Variants of a nanobody against small ribosomal subunit protein uS19

The target is small ribosomal subunit protein uS19: MPRSLKKGPFVDDHLIKKVDTQNEAGTKNVIKTWSRRSMIVPAMLGHTIAVHNGKTHIPVFVTESMVGHKLGEFSPTRTFRGHVKDDRKSKRR

The starting nanobody, numbered sequentially along its chain, is: QLQLVESGGGLVQAGGSLRLSCTASGFSDYMGWFRQGPGKEREFVASIRVSSGSTYYADSVKGRFTISRDNAKNTLYLQMNSLKSEDTAVYYCAALAKPRDDSNPYWMYWGKGTRVTVSS

Computed backbone of the complex, before any changes:
Amino acid sequence: MPRSLKKGPFVDDHLIKKVDTQNEAGTKNVIKTWSRRSMIVPAMLGHTIAVHNGKTHIPVFVTESMVGHKLGEFSPTRTFRGHVKDDRKSKRR
Amino acid sequence: QLQLVESGGGLVQAGGSLRLSCTASGFSDYMGWFRQGPGKEREFVASIRVSSGSTYYADSVKGRFTISRDNAKNTLYLQMNSLKSEDTAVYYCAALAKPRDDSNPYWMYWGKGTRVTVSS
Repeated sequence: MPRSLKKGPFVDDHLIKKVDTQNEAGTKNVIKTWSRRSMIVPAMLGHTIAVHNGKTHIPVFVTESMVGHKLGEFSPTRTFRGHVKDDRKSKRR
Repeated sequence: QLQLVESGGGLVQAGGSLRLSCTASGFSDYMGWFRQGPGKEREFVASIRVSSGSTYYADSVKGRFTISRDNAKNTLYLQMNSLKSEDTAVYYCAALAKPRDDSNPYWMYWGKGTRVTVSS
């Protein structure tokens, strides 16, 4: 049972490269990803990462408290029915 | 396998200074410090992107802590000034690296930690 010192999460290459490119350019365009398994690292702070949940990309604004968690934790798979939003929208017009 | 060894922890009075060191067995584009205080979750402290020199700090340490890297010694530092009792924690060095050849994603590696105790 190896509880190794590095039983840590990982970060997909293509995701961190996109983040790095934007940090170098000083931009904060939305970054789409399917990498639910990637850990949130400090370089991602202040970016919006749209994480696919099996149906759509859910935008996740990365804050300090999220560092060390997986992106997929903030893009839940489908479990809701959607009825409440129709009621709310009709009242908000 | 990337190995990280922290040193420099100890007992220090509030308002004092301490310099932590982390020696790495290889290079990483991202290195940093995390800490875990008594009864608290591990939290981000500071990080550096080696390729660009960019640094990032947690709000709680900005202006008091400085992360830096030594020339050619493959050593990361955390200069901690104006220490407060709430800075008491085990401080961990962390780095992103690939475990094998270039086909795999980055993994986060952790040191064993070094204890810092700030007394009043």

All structures and binding effects described here are computed predictions, and none is an experimental measurement.

The first round tests Tyr106Asp, which weakens the nanobody's predicted affinity for the target. The mutation exchanges a large aromatic side chain for a short, negatively charged one. Neither version can be placed reliably on the target, so no contact can explain the difference. The starting design remains the current lead.

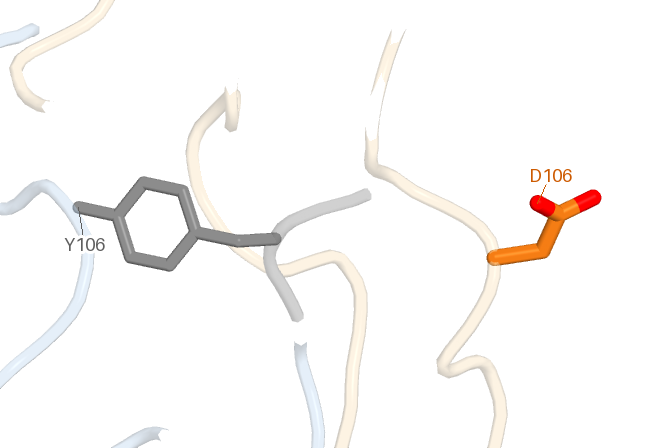
Tyr106Asp is shown with the old binder laid onto the new pose, the old side chain gray and the new one orange; target residues, blue in close-ups, are too distant to appear here. Only one of the repeated predictions is pictured each time, with dashes for its possible hydrogen bonds; the text counts only contacts that most of the models share.

Against the target, the Tyr30Arg variant is predicted to perform better than the current lead. The complex now has a well-defined arrangement, in which Arg30 lies against target Ile16 and forms a salt bridge with target Asp20. Arginine seems suited to this helical surface because it offers both a hydrocarbon stem for the isoleucine and a positive tip for the aspartate. The mutation is carried forward.

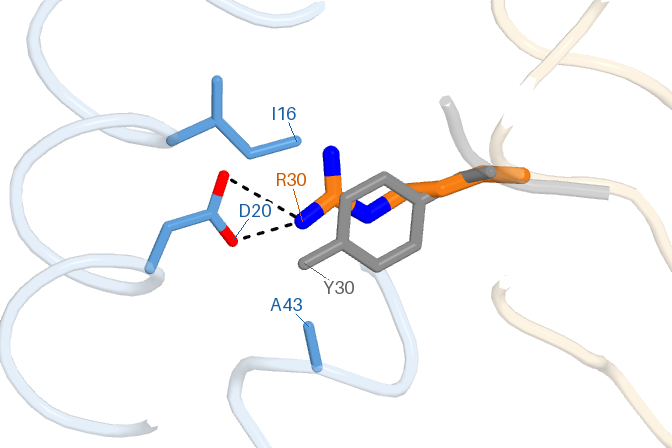
Tyr30Arg is shown with target Ile16, Asp20 and Ala43.

Following Tyr106Arg, the target is expected to be bound less well than by the current lead. Binder Tyr106 makes a main-chain hydrogen bond with the strand residue Val11 of the target and rests against target Asp13 and Ile16. With arginine, the binding mode becomes uncertain. A nearby aspartate is apparently not enough to make a positive charge welcome at this partly nonpolar site, and tyrosine stays.

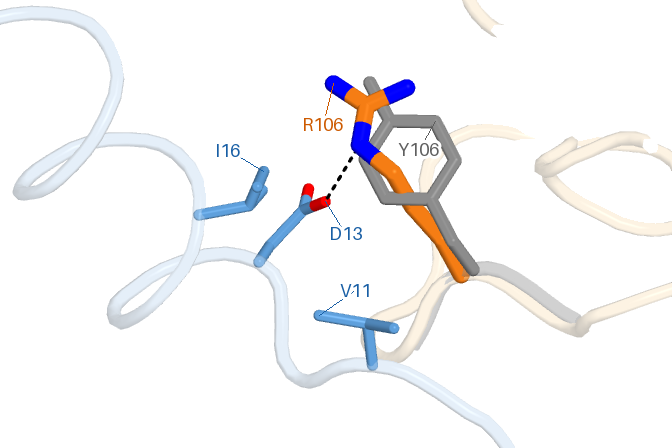
Tyr106Arg is shown with target Val11, Asp13 and Ile16.

The next mutation, Asn104Arg, leaves predicted affinity about where it is. Binder Asn104 sits against target Asp13 and hydrogen bonds to its backbone, whereas arginine only grazes that residue. The asparagine's contacts therefore appear dispensable, and the added charge finds no salt bridge. The current lead is unchanged.

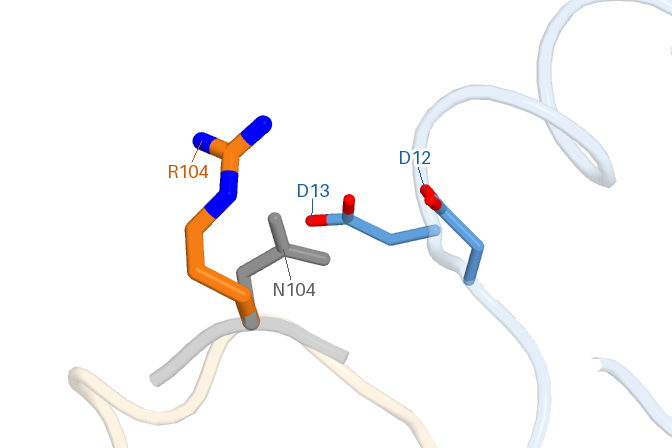
Asn104Arg is shown with target Asp12 and Asp13.

The Arg49Asn variant performs worse in the predictions than the current lead. Binder Arg49 forms a salt bridge with target Asp20, the same carboxylate that binder Arg30 engages, and with asparagine the nanobody has no dependable placement. The shorter, neutral side chain probably lacks both the reach and the charge for this pairing. Arg49 is retained.

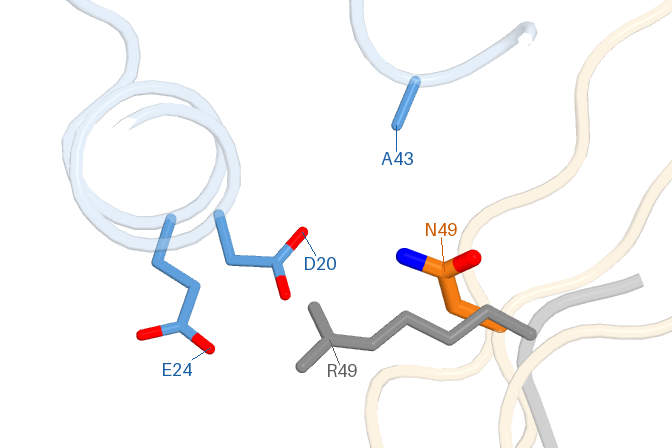
Arg49Asn is shown with target Asp20, Glu24 and Ala43.

After Arg30Phe, binding is predicted to be far weaker than with the current lead. Phenylalanine could in principle cover target Ile16, but it cannot replace the salt bridge to target Asp20, and the modelled complex loses its defined arrangement. Since tyrosine also fares poorly here, the likely requirement is arginine's charge and reach, which an aromatic ring does not supply. Arg30 stays.

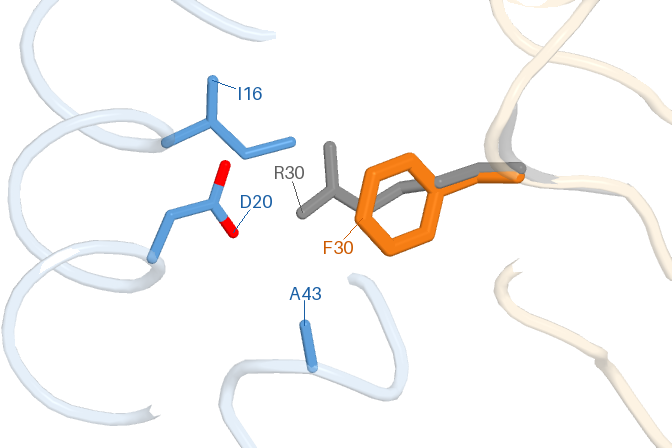
Arg30Phe is shown with the variant laid onto the earlier design's pose, beside target Ile16, Asp20 and Ala43.

Tyr56Ile has little effect on computed affinity. Binder Tyr56 covers Pro42 and Ala43 in a helical part of the target, while isoleucine keeps only the contact with Pro42. Nonpolar contact with the proline may be most of what this position needs to provide. The current lead keeps its tyrosine.

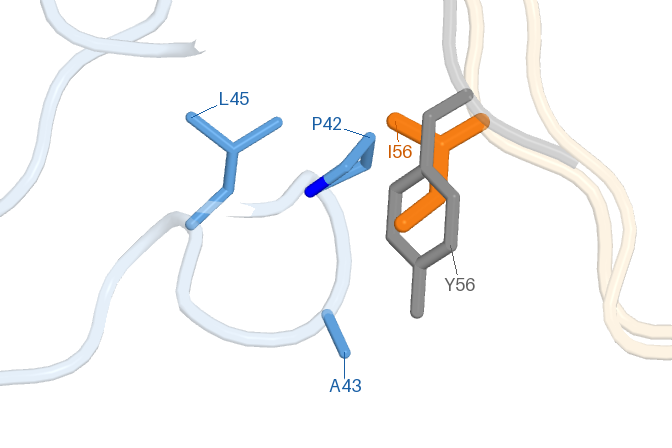
Tyr56Ile is shown with target Pro42, Ala43 and Leu45.

Against the target, the Asn104Ser variant is predicted to be on par with the current lead. Serine gives up the hydrogen bond to the backbone of target Asp13 and makes only marginal contact with that residue. A small side chain thus does as well as the long arginine tried earlier, suggesting that size matters little here. The mutation is not adopted.

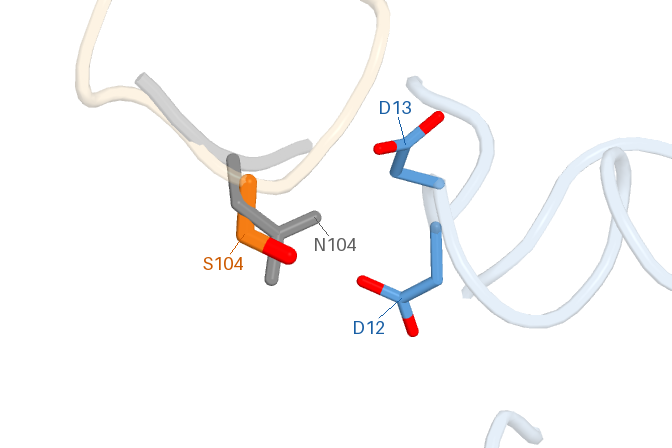
Asn104Ser is shown with target Asp12 and Asp13.

Following Pro105Ile, the target is expected to be bound more tightly than by the current lead. Proline contacts Phe10 and Val11 on the target strand, and isoleucine contacts Phe10 and Asp12. Next door, binder Asn104 gains a backbone-to-backbone hydrogen bond with target Asp13. Removing the constraint of the proline ring may let the loop align better with the strand. This variant becomes the current lead.

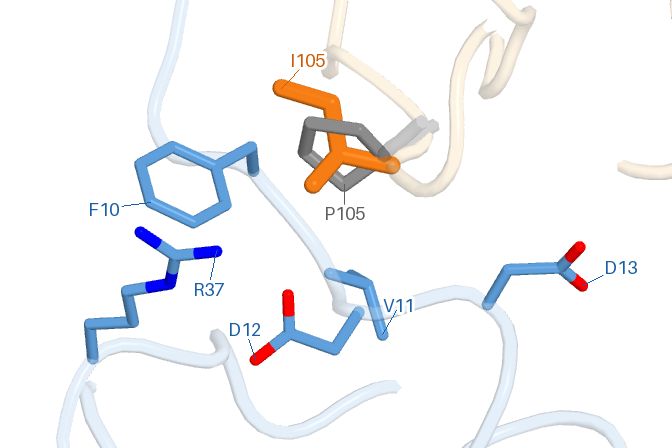
Pro105Ile is shown with target Phe10, Val11, Asp12, Asp13 and Arg37.

In the next round, Tyr56Met leaves modelled affinity essentially as it is. Methionine keeps the contact with target Pro42 and trades target Ala43 for Leu45. Tyrosine, isoleucine and methionine all reach the proline and fare alike, which points to a patch that accepts hydrophobic groups of several shapes. Tyr56 is again retained.

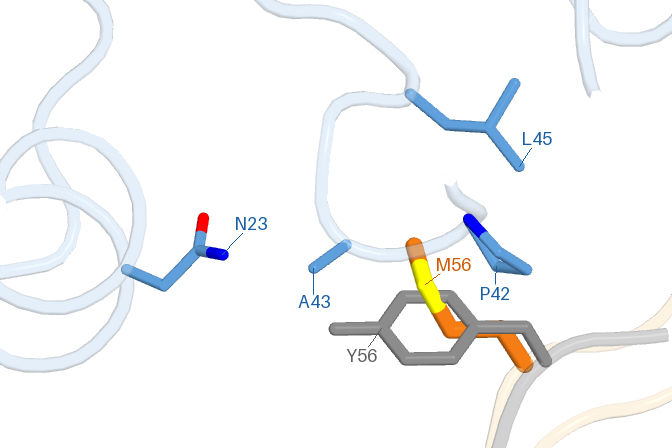
Tyr56Met is shown with target Asn23, Pro42, Ala43 and Leu45.

The Tyr106Leu variant is predicted to perform about as well as the current lead. Leucine preserves the main-chain hydrogen bond with target Val11 but loses the packing against target Asp13 and Ile16, while binder Leu96 gains a contact with target Val41. Given the results for aspartate and arginine in earlier backgrounds, this position seems to prefer an uncharged, hydrophobic residue without requiring a ring. Tyrosine remains.

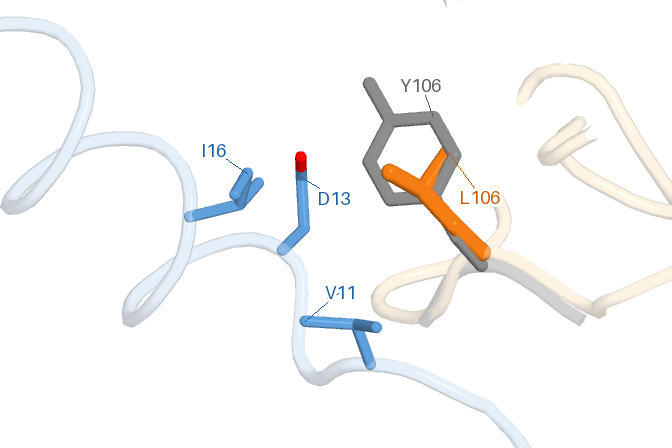
Tyr106Leu is shown with target Val11, Asp13 and Ile16.

With Ile105Arg, binding is predicted to be stronger than with the current lead. Arginine lies against the same target residues, Phe10 and Asp12, and binder Lys98 gains a contact with target Asp13. The long stem plausibly preserves the packing while the positive charge complements these neighboring aspartates, although Arg105 itself shows no salt bridge. The mutation is carried forward alongside Arg30.

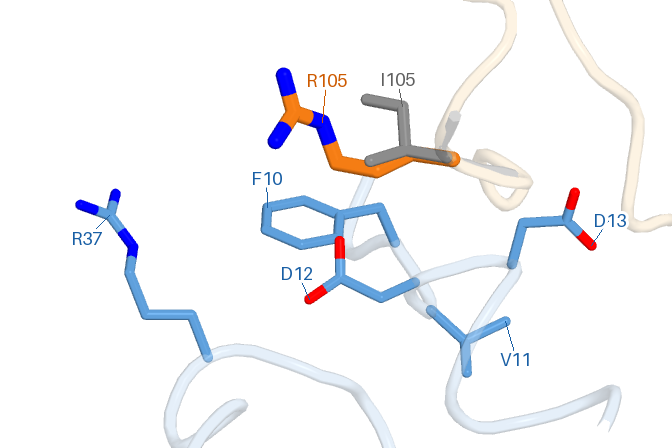
Ile105Arg is shown with target Phe10, Val11, Asp12, Asp13 and Arg37.

Arg105Met lowers predicted affinity relative to this new lead. Methionine still meets target Phe10 but no longer contacts Asp12, and binder Trp107 loses its contact with target Lys7. A long, flexible side chain is apparently insufficient without arginine's charged end. Arg105 is kept.

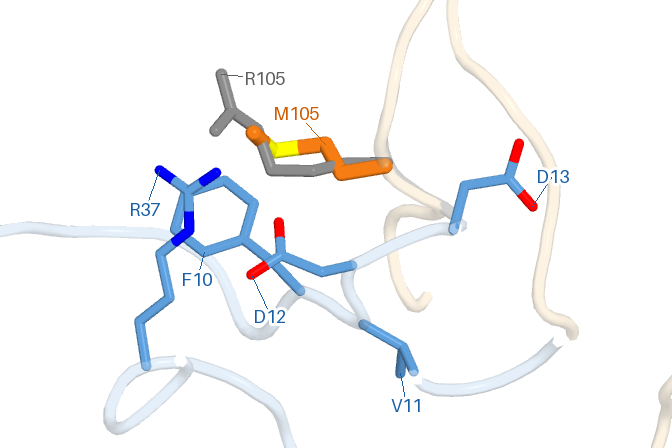
Arg105Met is shown with target Phe10, Val11, Asp12, Asp13 and Arg37.

Against the target, the Tyr109Asn variant is computed to be roughly level with the current lead. Binder Tyr109 leans on target Lys7, in the loop preceding the strand, whereas asparagine has no persistent partner on the target. That contact seems to contribute little. The current lead is unchanged.

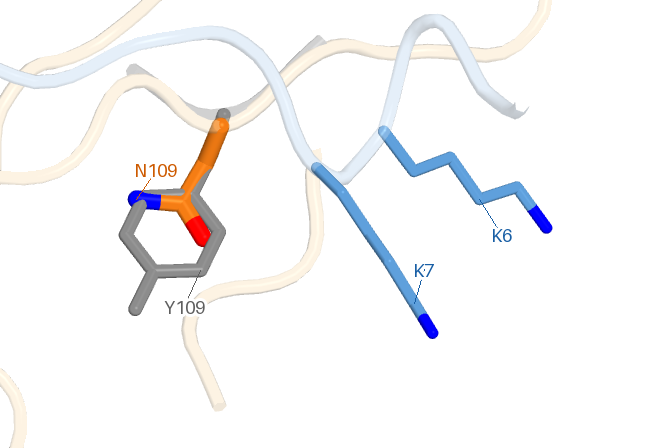
Tyr109Asn is shown with target Lys6 and Lys7.

Following Arg105Glu, the target is expected to be bound more weakly than by the current lead. Glutamate keeps the contact with target Phe10 and forms a salt bridge with target Arg37, but it also brings a negative charge close to target Asp12, and binder Trp107 loses its packing against target Gly8. The repulsion and lost packing probably outweigh the new ion pair, so arginine stays.

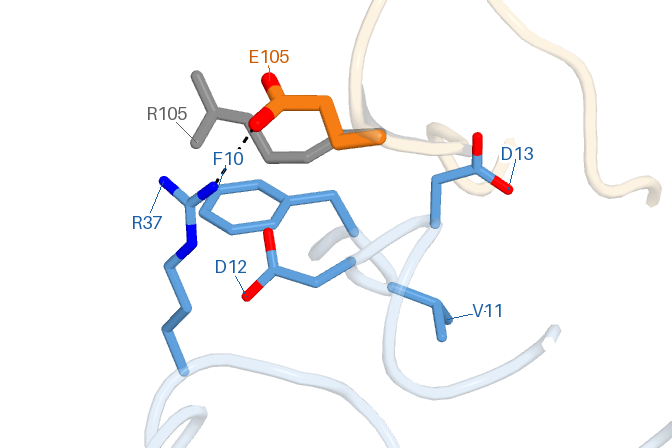
Arg105Glu is shown with target Phe10, Val11, Asp12, Asp13 and Arg37.

Asn104Lys makes no appreciable difference to predicted affinity. In this background, both asparagine and lysine hydrogen bond to target Asp13 from backbone to backbone. Such a bond needs no particular side chain, which fits the tolerance already seen at this position. Asn104 is retained.

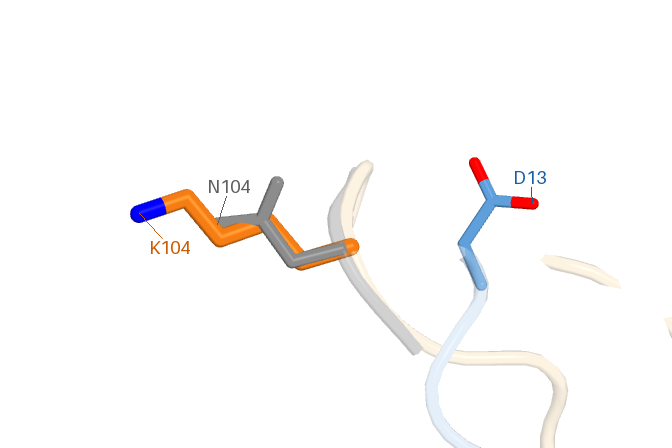
Asn104Lys is shown with target Asp13.

The Arg49Tyr variant is predicted to perform far worse than the current lead. The salt bridge with target Asp20 disappears, and tyrosine finds no lasting contact in its place. With a small amide and a large aromatic group both falling short, charge pairing is the likeliest reason that arginine is favored. The mutation is rejected.

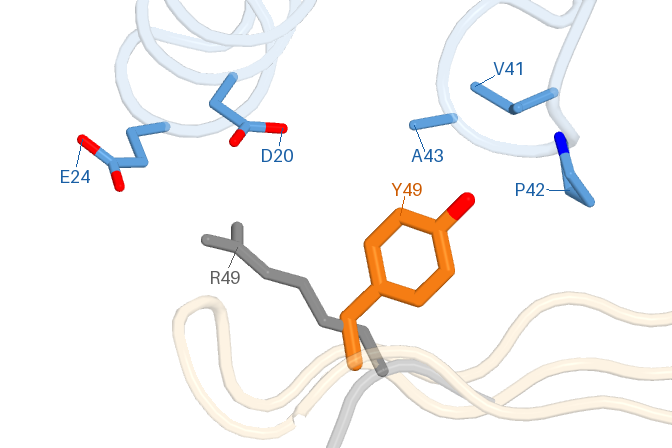
Arg49Tyr is shown with target Asp20, Glu24, Val41, Pro42 and Ala43.

The best design of the series is Tyr30Arg + Pro105Arg, which is predicted to bind far better than the starting nanobody and has a confidently modelled interface. Its sequence is: QLQLVESGGGLVQAGGSLRLSCTASGFSDRMGWFRQGPGKEREFVASIRVSSGSTYYADSVKGRFTISRDNAKNTLYLQMNSLKSEDTAVYYCAALAKPRDDSNRYWMYWGKGTRVTVSS

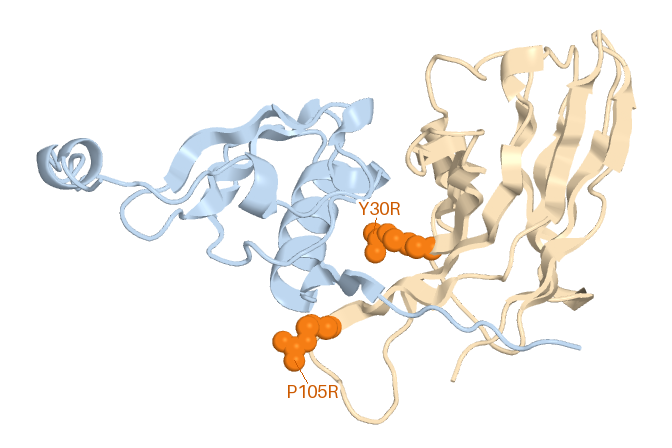
The whole final complex is shown with the target pale blue, the binder pale orange and the side chains that differ from the start as orange spheres.

The predictions favor a binder that meets this target's aspartates with well-placed positive charges. Arginines at binder positions 30 and 49 both pair with target Asp20, and the first also covers target Ile16. Arginine is also the best residue tried at position 105, against target Phe10 and Asp12. Binder Lys98 adds a salt bridge to target Asp13, though its contribution is untested.

Along the target strand, the modelled interface uses backbone hydrogen bonds from binder position 106 to Val11 and from 108 to Gly8 and Pro9, with another from 104 to Asp13 just beyond. Position 106 favors tyrosine or leucine, and position 56 accepts several hydrophobic side chains over target Pro42. Position 104 is permissive, and 109 can do without its ring. Binder Phe34, Phe44, Trp107, Met108 and Trp110 supply further packing, but no variant probes them.

The changes to avoid, according to the predictions, are aromatic residues at binder position 30, neutral replacements at 49, a charge of either sign at 106, and giving up the arginine at 105, whether for proline, a purely hydrophobic residue or an acid beside target Asp12.